Interviewer: The binder covers a largely acidic surface, made mostly of loops, on a bacterial DUF4253 domain-containing protein.

The target sequence is: MRKKLEEKIIDQGYPDAPTAPIISLEDFFEGNEDEGSIGCNLLEHPGIEAFYNVLLGIRNKENVQDVLVEIMEIEDDEDYWAFSERIYILTSAEMSEVEEWTEQLQPSEIDEGYAFGKPPVAPDLKEGYKVFSIWWD

The starting minibinder, 78 residues long, is: GLSREEFEERLAEAVRLMAEHIDDEEIFRRAAAFLEEAGDAEDARQRAQKLRRIQLREYGGDHPYALVLLRVHALFRR

Structure prediction before any mutation:
């Protein structure tokens, strides 16, 4: 499973491409037992399962097109999962709603748009939809 | 951005914090050496983040070094 994830990340041009890799919630969270792989600088980390459940709940909303995980780094050491600082929510919602949805995960910043430009593999937005970047420092 | 002098002051402060709160000499020396290899503030932020990730993986979330490593990361926050 981890090797398949790394292949998807490398296929997107990691580490040299100008845009960061993005992957599905399932690809990032299934089989992931590495608490430090996302939100690692939260003092009271809610756990990988809590991250997954909250983000799945967001993706299930009628006005959310997708929730995607941005990969910052993959490690040589096989004991460490791919590392993420950021997810994207593709939605027709307002920023204040996205803030409410993500509050329990204590993100550091919420911004509009892709942080490093639109990745080529990113889906086309539905009419009236936009991208929100949710970042953990 | 940080001046070279300010970056080096923050790096020295980070090492002081780790020396004060990490009582295992070997862990302290490895962490300090790793952080001191940083070439600029962003590199230091990423290295501090790696130290935190190692602490979580190797020692668990409630380990007594958690707070100092988070404070070290905060010295280089964007």
């Amino acid at each position: 499973m981890r090797k398949k994830l790394e292949e998807k990340i490398i296929d997107q041009g990691y580490p040299d491409a100008p845009t960061a890799p993005i992957i599905s919630l399932e690809d990032f969270f299934e089989g992931n037992e590495d608490e430090g792989s996302i939100g690692c600088n939260l003092l009271e980390h809610p756990g990988i399962e809590a991250f997954y459940n909250v983000l799945l709940g967001i993706r299930n909303k009628e006005n959310v097109q997708d929730v995607l995980v941005e990969i910052m780094e993959i490690e040589d050491d096989e004991d460490y999962w791919a590392f993420s600082e950021r997810i994207y929510i593709l939605t027709s919602a307002e920023m204040s709603e996205v803030e409410e949805w993500t509050e329990q995960l204590q993100p550091s910043e919420i911004d509009e748009g892709y942080a490093f430009g639109k990745p080529p593999v990113a889906p086309d937005l539905k009419e009236g939809y936009k991208v929100f970047s949710i970042w953990w420092d | 951005g940080l001046s070279r002098e300010e970056f080096e002051e923050r790096l020295a402060e980070a090492v002081r914090l780790m020396a004060e709160h990490i009582d295992d000499e070997e862990i302290f020396r490895r962490a300090a050496a790793f952080l001191e290899e940083a070439g600029d503030a962003e590199d230091a932020r990423q290295r501090a983040q790696k130290l935190r990730r190692i602490q979580l993986r190797e020692y668990g979330g409630d380990h007594p070094y958690a707070l100092v490593l988070l404070r070290v990361h905060a010295l280089f926050r964007r």

How do they meet?

Designer: Mainly through the binder's third helix, with further contacts from its fourth helix and tail. Each effect reflects how a structure prediction model rates the interface, so structures and outcomes are computed, not measured. Every trial is compared with the parent sequence, the best design so far.

Interviewer: Do Q46W and L70A together improve or worsen binding?

Designer: Neither; the prediction looks neutral. In the third helix, Trp46 loses the contact Gln46 makes with target Met72. In the fourth, Ala70 keeps target Leu43 but loses Asn41. New contacts elsewhere, including a salt bridge from binder Arg78 to target Glu109, may compensate.

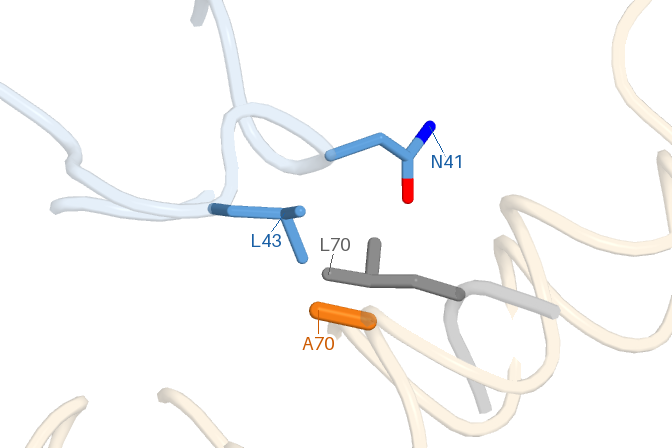
L70A is shown with the old side chain gray, the new one orange, and target Asn41 and Leu43 blue. Only one of the repeated predictions is pictured each time, with dashes for its possible hydrogen bonds; a bond that most other predictions lack is treated as absent in the text.

Interviewer: Is E36R with L70I better, worse or a tie?

Designer: A predicted tie. Binder position 36, in the second helix, has no lasting target contact either way. Ile70 keeps target Leu43 and loses Asn41, as alanine does, suggesting a tolerant position.

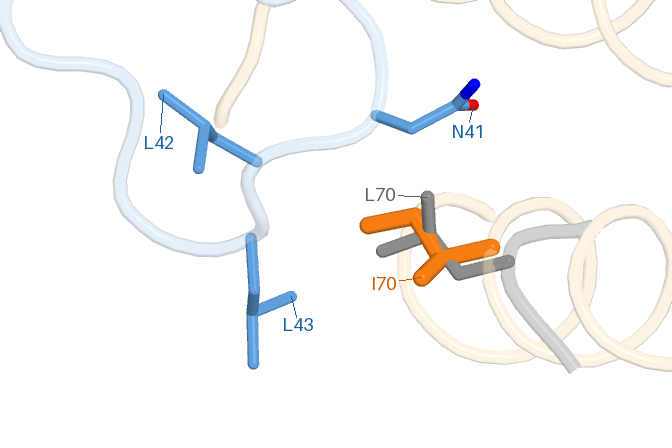
L70I is shown with target Asn41, Leu42 and Leu43.

Interviewer: Does R52V with R53H represent an improvement?

Designer: No, a predicted regression. In the parent sequence's third helix, Arg52 hydrogen-bonds to the backbone of target Cys40 and Leu42, while Arg53 forms salt bridges with target Asp34 and Glu75. Shorter side chains probably cannot replace these, but the variant cannot be placed reliably.

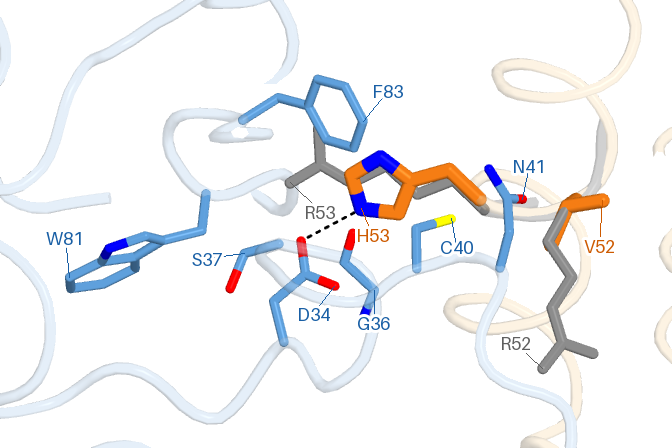
R52V and R53H are shown near target Asp34, Cys40 and Trp81.

Interviewer: After R45Y and R53H, does binding go down?

Designer: Yes, predicted binding falls sharply, and the binder's placement is uncertain. Arg45, also in the third helix, normally pairs with target Glu85 and Asp137. Removing two positive charges facing acidic residues is a plausible cause, though neither substitution is isolated.

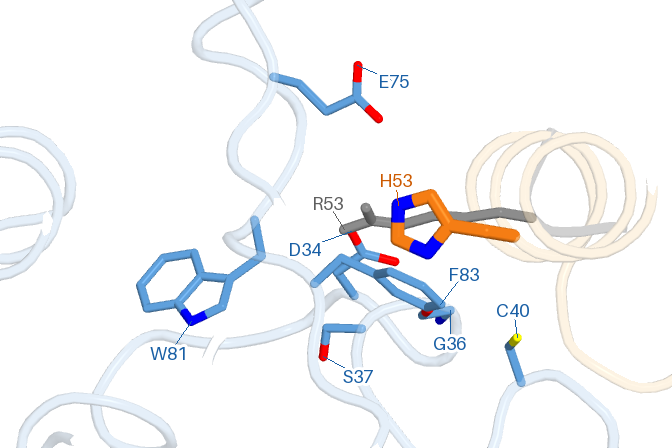
R53H is shown near target Asp34, Glu75 and Phe83.

Interviewer: Tell me if S3T compromises binding.

Designer: No, predicted binding is intact. Neither serine nor threonine engages the target from this loop at the binder's beginning.

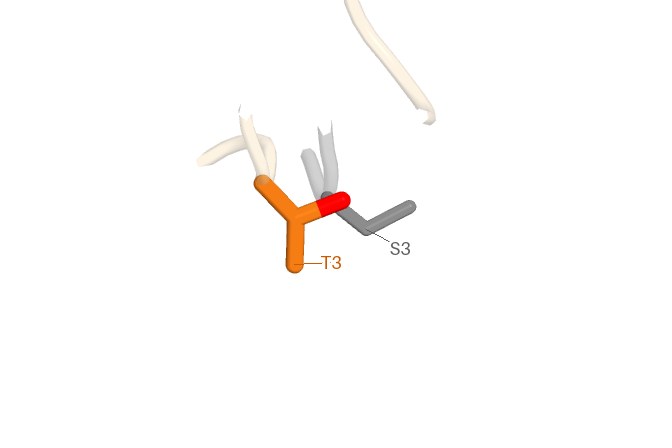
S3T is shown with no target residue close enough to draw.

Interviewer: Does R53L with R78E improve or worsen binding?

Designer: It worsens predicted binding and leaves no dependable arrangement. Leucine cannot reproduce binder Arg53's salt bridges or its hydrogen bond to the backbone of target Trp81. The tail's Arg78, which rests against target Trp135, also turns acidic, so either substitution could contribute.

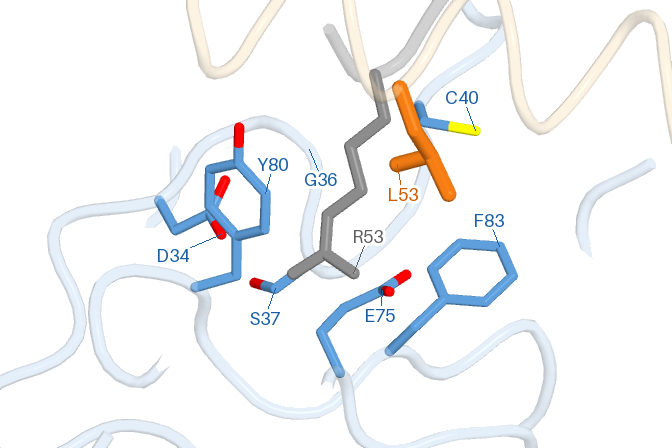
R53L is shown near target Asp34, Glu75 and Tyr80.

Interviewer: How would you tag I54L: better, worse or tie?

Designer: A tie in the model. At this third-helix position, both hydrophobic side chains only graze target Tyr80.

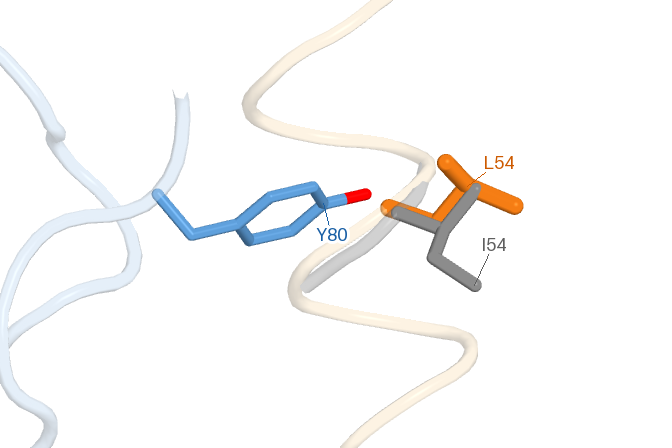
I54L is shown beside target Tyr80.

Interviewer: Is Q46N with K50A an improvement?

Designer: No; predicted binding is neither better nor worse. Binder Asn46 only brushes target Met72, and Ala50, a helical turn along, gives up lysine's salt bridges to target Glu73 and Glu75. Those bridges appear dispensable.

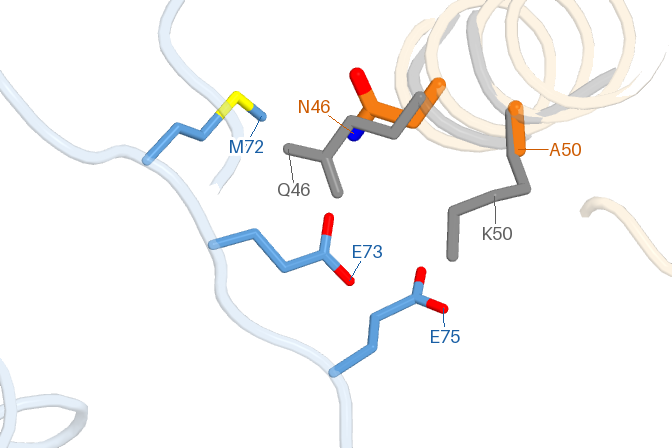
Q46N and K50A are shown with target Met72, Glu73 and Glu75.

Interviewer: Does binding go down after I54R?

Designer: No, it is predicted to go up instead. Where isoleucine skims target Tyr80, arginine lies against it and forms a salt bridge with Glu75, so length with positive charge seems to suit this spot. Binder Arg57 also gains a bridge to target Asp34, while binder Gln49 and Leu56 ease away from target Cys40. I54R enters the parent sequence.

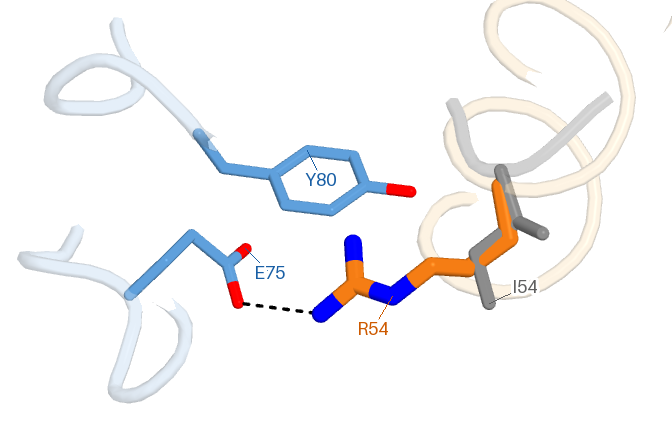
I54R is shown with target Glu75 and Tyr80.

Interviewer: Do E36R and R54L compromise binding?

Designer: Yes, modelled binding is compromised. Binder Leu54 still meets target Tyr80 but cannot pair with Glu75, and binder Arg53 loses its bridge to target Asp34. Position 36 remains outside the interface, making R54L the likelier cause.

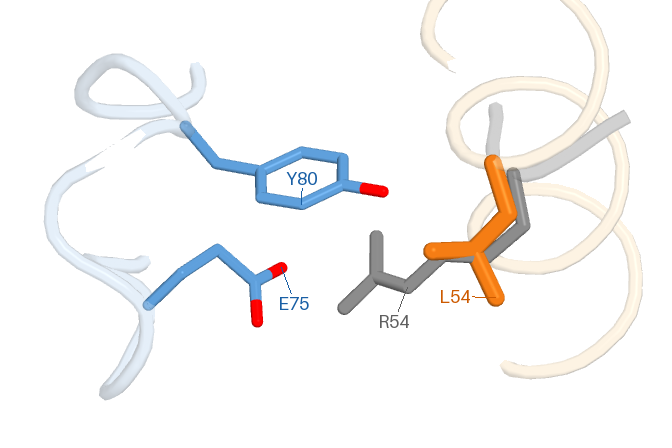
R54L is shown with target Glu75 and Tyr80.

Interviewer: Does K50T with R57E help or hurt?

Designer: It hurts predicted binding greatly, and the binder has no reliable placement. Its third-helix Arg57 normally pairs with target Asp34 and contacts Asp79 and Tyr80, so glutamate there probably meets repulsion. Lys50's bridge to target Glu73 is also removed, but its earlier loss is tolerated.

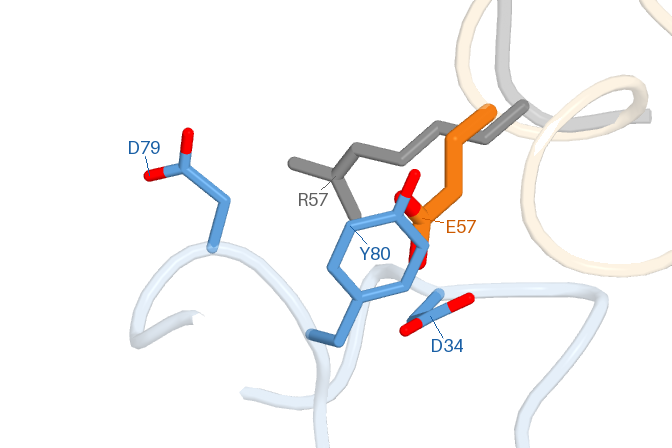
R57E, laid onto the earlier design's pose, is shown with target Asp34, Asp79 and Tyr80.

Interviewer: Better, worse or tie for R53N with R54V?

Designer: Far worse, by prediction. These binder arginines together reach target Asp34, Glu75, Tyr80 and Phe83. Short, uncharged replacements presumably dismantle that network, although the variant's own contacts are too uncertain to describe.

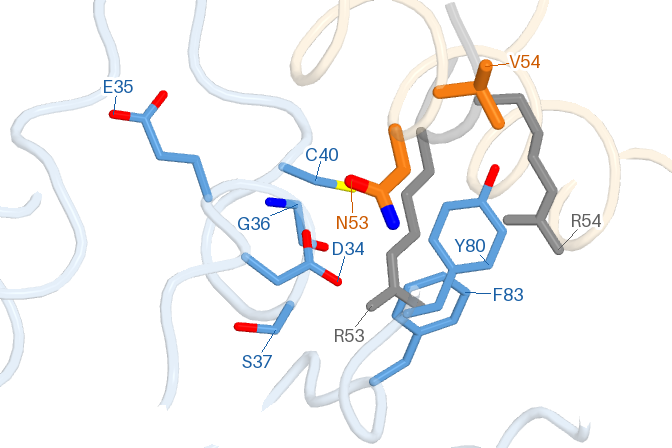
R53N and R54V are shown near target Asp34, Tyr80 and Phe83.

Interviewer: Do Q49V and K50Q bring an improvement?

Designer: No; computed binding stays about level. In the third helix, Val49 keeps target Phe83 but loses glutamine's hydrogen bond to Glu85. Binder Gln50 holds target Glu73 through a hydrogen bond in place of a salt bridge.

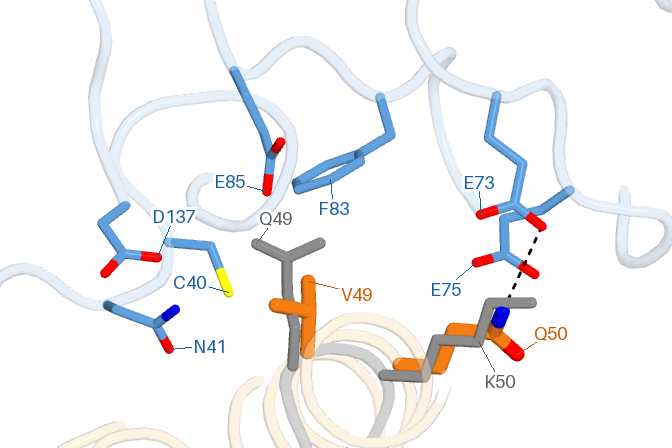
Q49V and K50Q are shown near target Glu73, Phe83 and Glu85.

Interviewer: With E9R and Q46R, does binding drop?

Designer: No, predicted binding rises, and both join the parent sequence. Binder Arg46 keeps target Met72 and adds a salt bridge to Glu85, which loses its hydrogen bond from binder Gln49. Arg9, in the first helix, makes no steady contact. The new bridge may explain the gain, but neither substitution is tested alone.

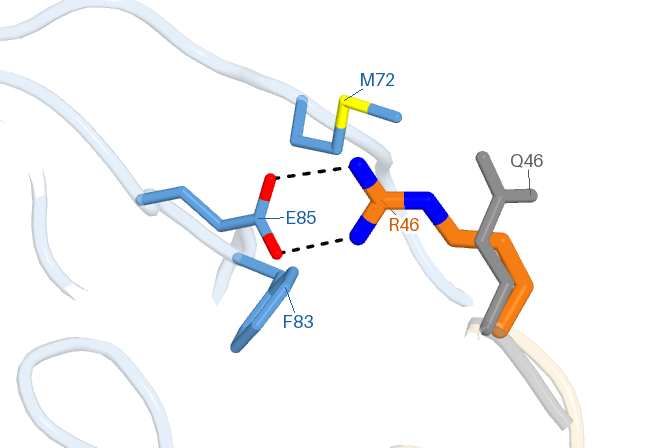
Q46R is shown with target Met72, Phe83 and Glu85.

Interviewer: Tell me whether R52Q compromises binding.

Designer: Yes, it does in the prediction. Glutamine trades arginine's hydrogen bonds to the backbone of target Cys40 and Leu42 for one to Asn41, and binder Arg57 loses its bridge to target Asp34. Arginine's reach and multiple hydrogen-bond donors probably suit this loop better.

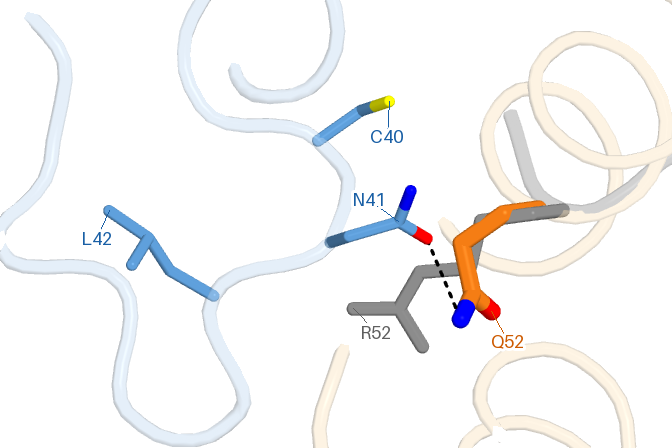
R52Q is shown with target Cys40, Asn41 and Leu42.

Interviewer: Does R52Q combined with L56Y improve or worsen binding?

Designer: It worsens predicted binding severely. Binder Gln52 bonds to the backbone of target Cys40 but not Leu42. Nearby, Tyr56 presses against target Glu35, Gly36 and Cys40, which leucine only skims, and hydrogen-bonds to Glu35. The drop exceeds that of R52Q alone, implicating tyrosine, though its added contacts do not explain why.

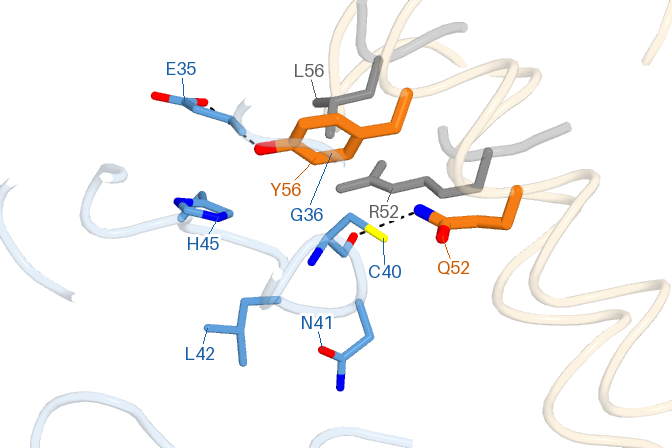
R52Q and L56Y are shown near target Glu35, Gly36, Cys40 and Leu42.

Interviewer: Which tag fits R54F: better, worse or tie?

Designer: Worse, as modelled. Phenylalanine loses the salt bridge to target Glu75 and hardly reaches Tyr80, while binder Arg57 loses its bridge to target Asp34. As with leucine and isoleucine, hydrophobic bulk seems a poor substitute for charge.

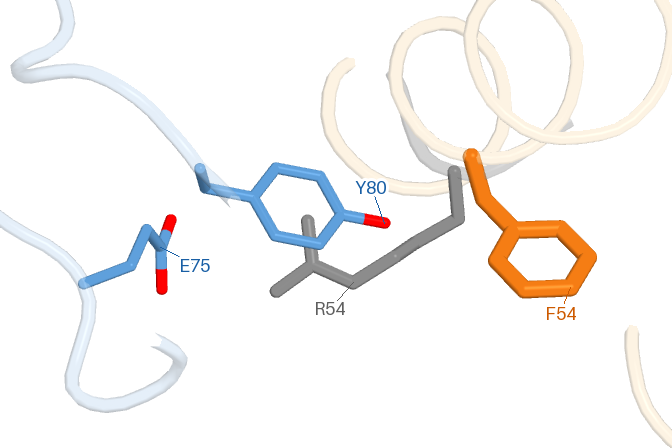
R54F is shown with target Glu75 and Tyr80.

Interviewer: Does R30E with Q49N represent an improvement?

Designer: Yes, a predicted improvement, and both enter the parent sequence. Binder Asn49 keeps target Phe83, adds contact with Cys40, and hydrogen-bonds to Asn41 and Glu85. Position 30, in the second helix, stays clear of the target. The shorter amide may fit better, though its effect is not isolated. The gain comes despite binder Arg78 approaching the like-charged target Arg86.

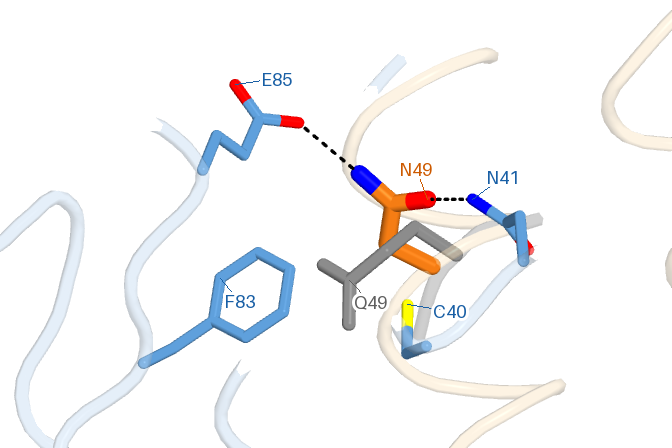
Q49N is shown with target Cys40, Asn41, Phe83 and Glu85.

Interviewer: Which design is best overall?

Designer: The one carrying E9R, R30E, Q46R, Q49N and I54R. It is predicted to bind far better than the start, with a confidently modelled interface.

Its sequence is: GLSREEFERRLAEAVRLMAEHIDDEEIFREAAAFLEEAGDAEDARRRANKLRRRQLREYGGDHPYALVLLRVHALFRR

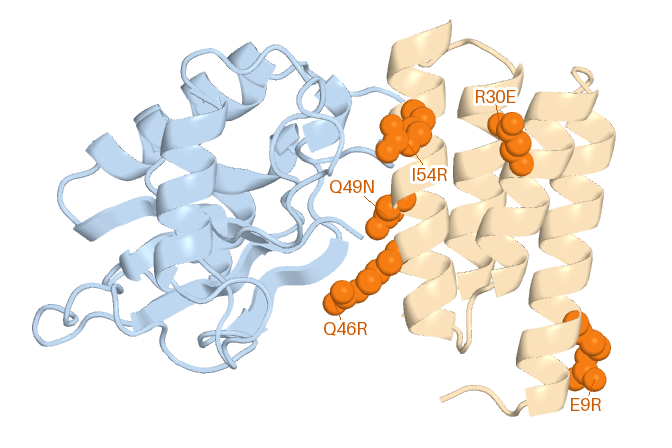
The final complex is shown with the target pale blue, the binder pale orange, and side chains that differ from the start as orange spheres.

Interviewer: What does this target want from a binder?

Designer: The predictions favor a third helix rich in arginine. Binder Arg45 pairs with target Glu85 and Asp137, Arg52 holds the target backbone at Cys40 and Leu42, Arg53 reaches target Asp34 and Phe83, and Arg57 lies against target Asp79 and Tyr80. Arginine is also favored at 54 and possibly 46, although their new salt bridges do not persist in the final model. A small amide seems to suit position 49. Binder Leu70, His73, Arg77 and Arg78 extend the interface over target Asn41, Leu43, Trp135 and Asp137, and binder positions 50 and 70 tolerate some variation.

The predictions disfavor glutamine at 52 and hydrophobic replacements for Arg54. Paired substitutions also argue against removing Arg45 or Arg53, putting an acid at 57, or placing tyrosine at 56. Above all, they favor long, positive side chains where the target's acidic groups and exposed backbone are within reach.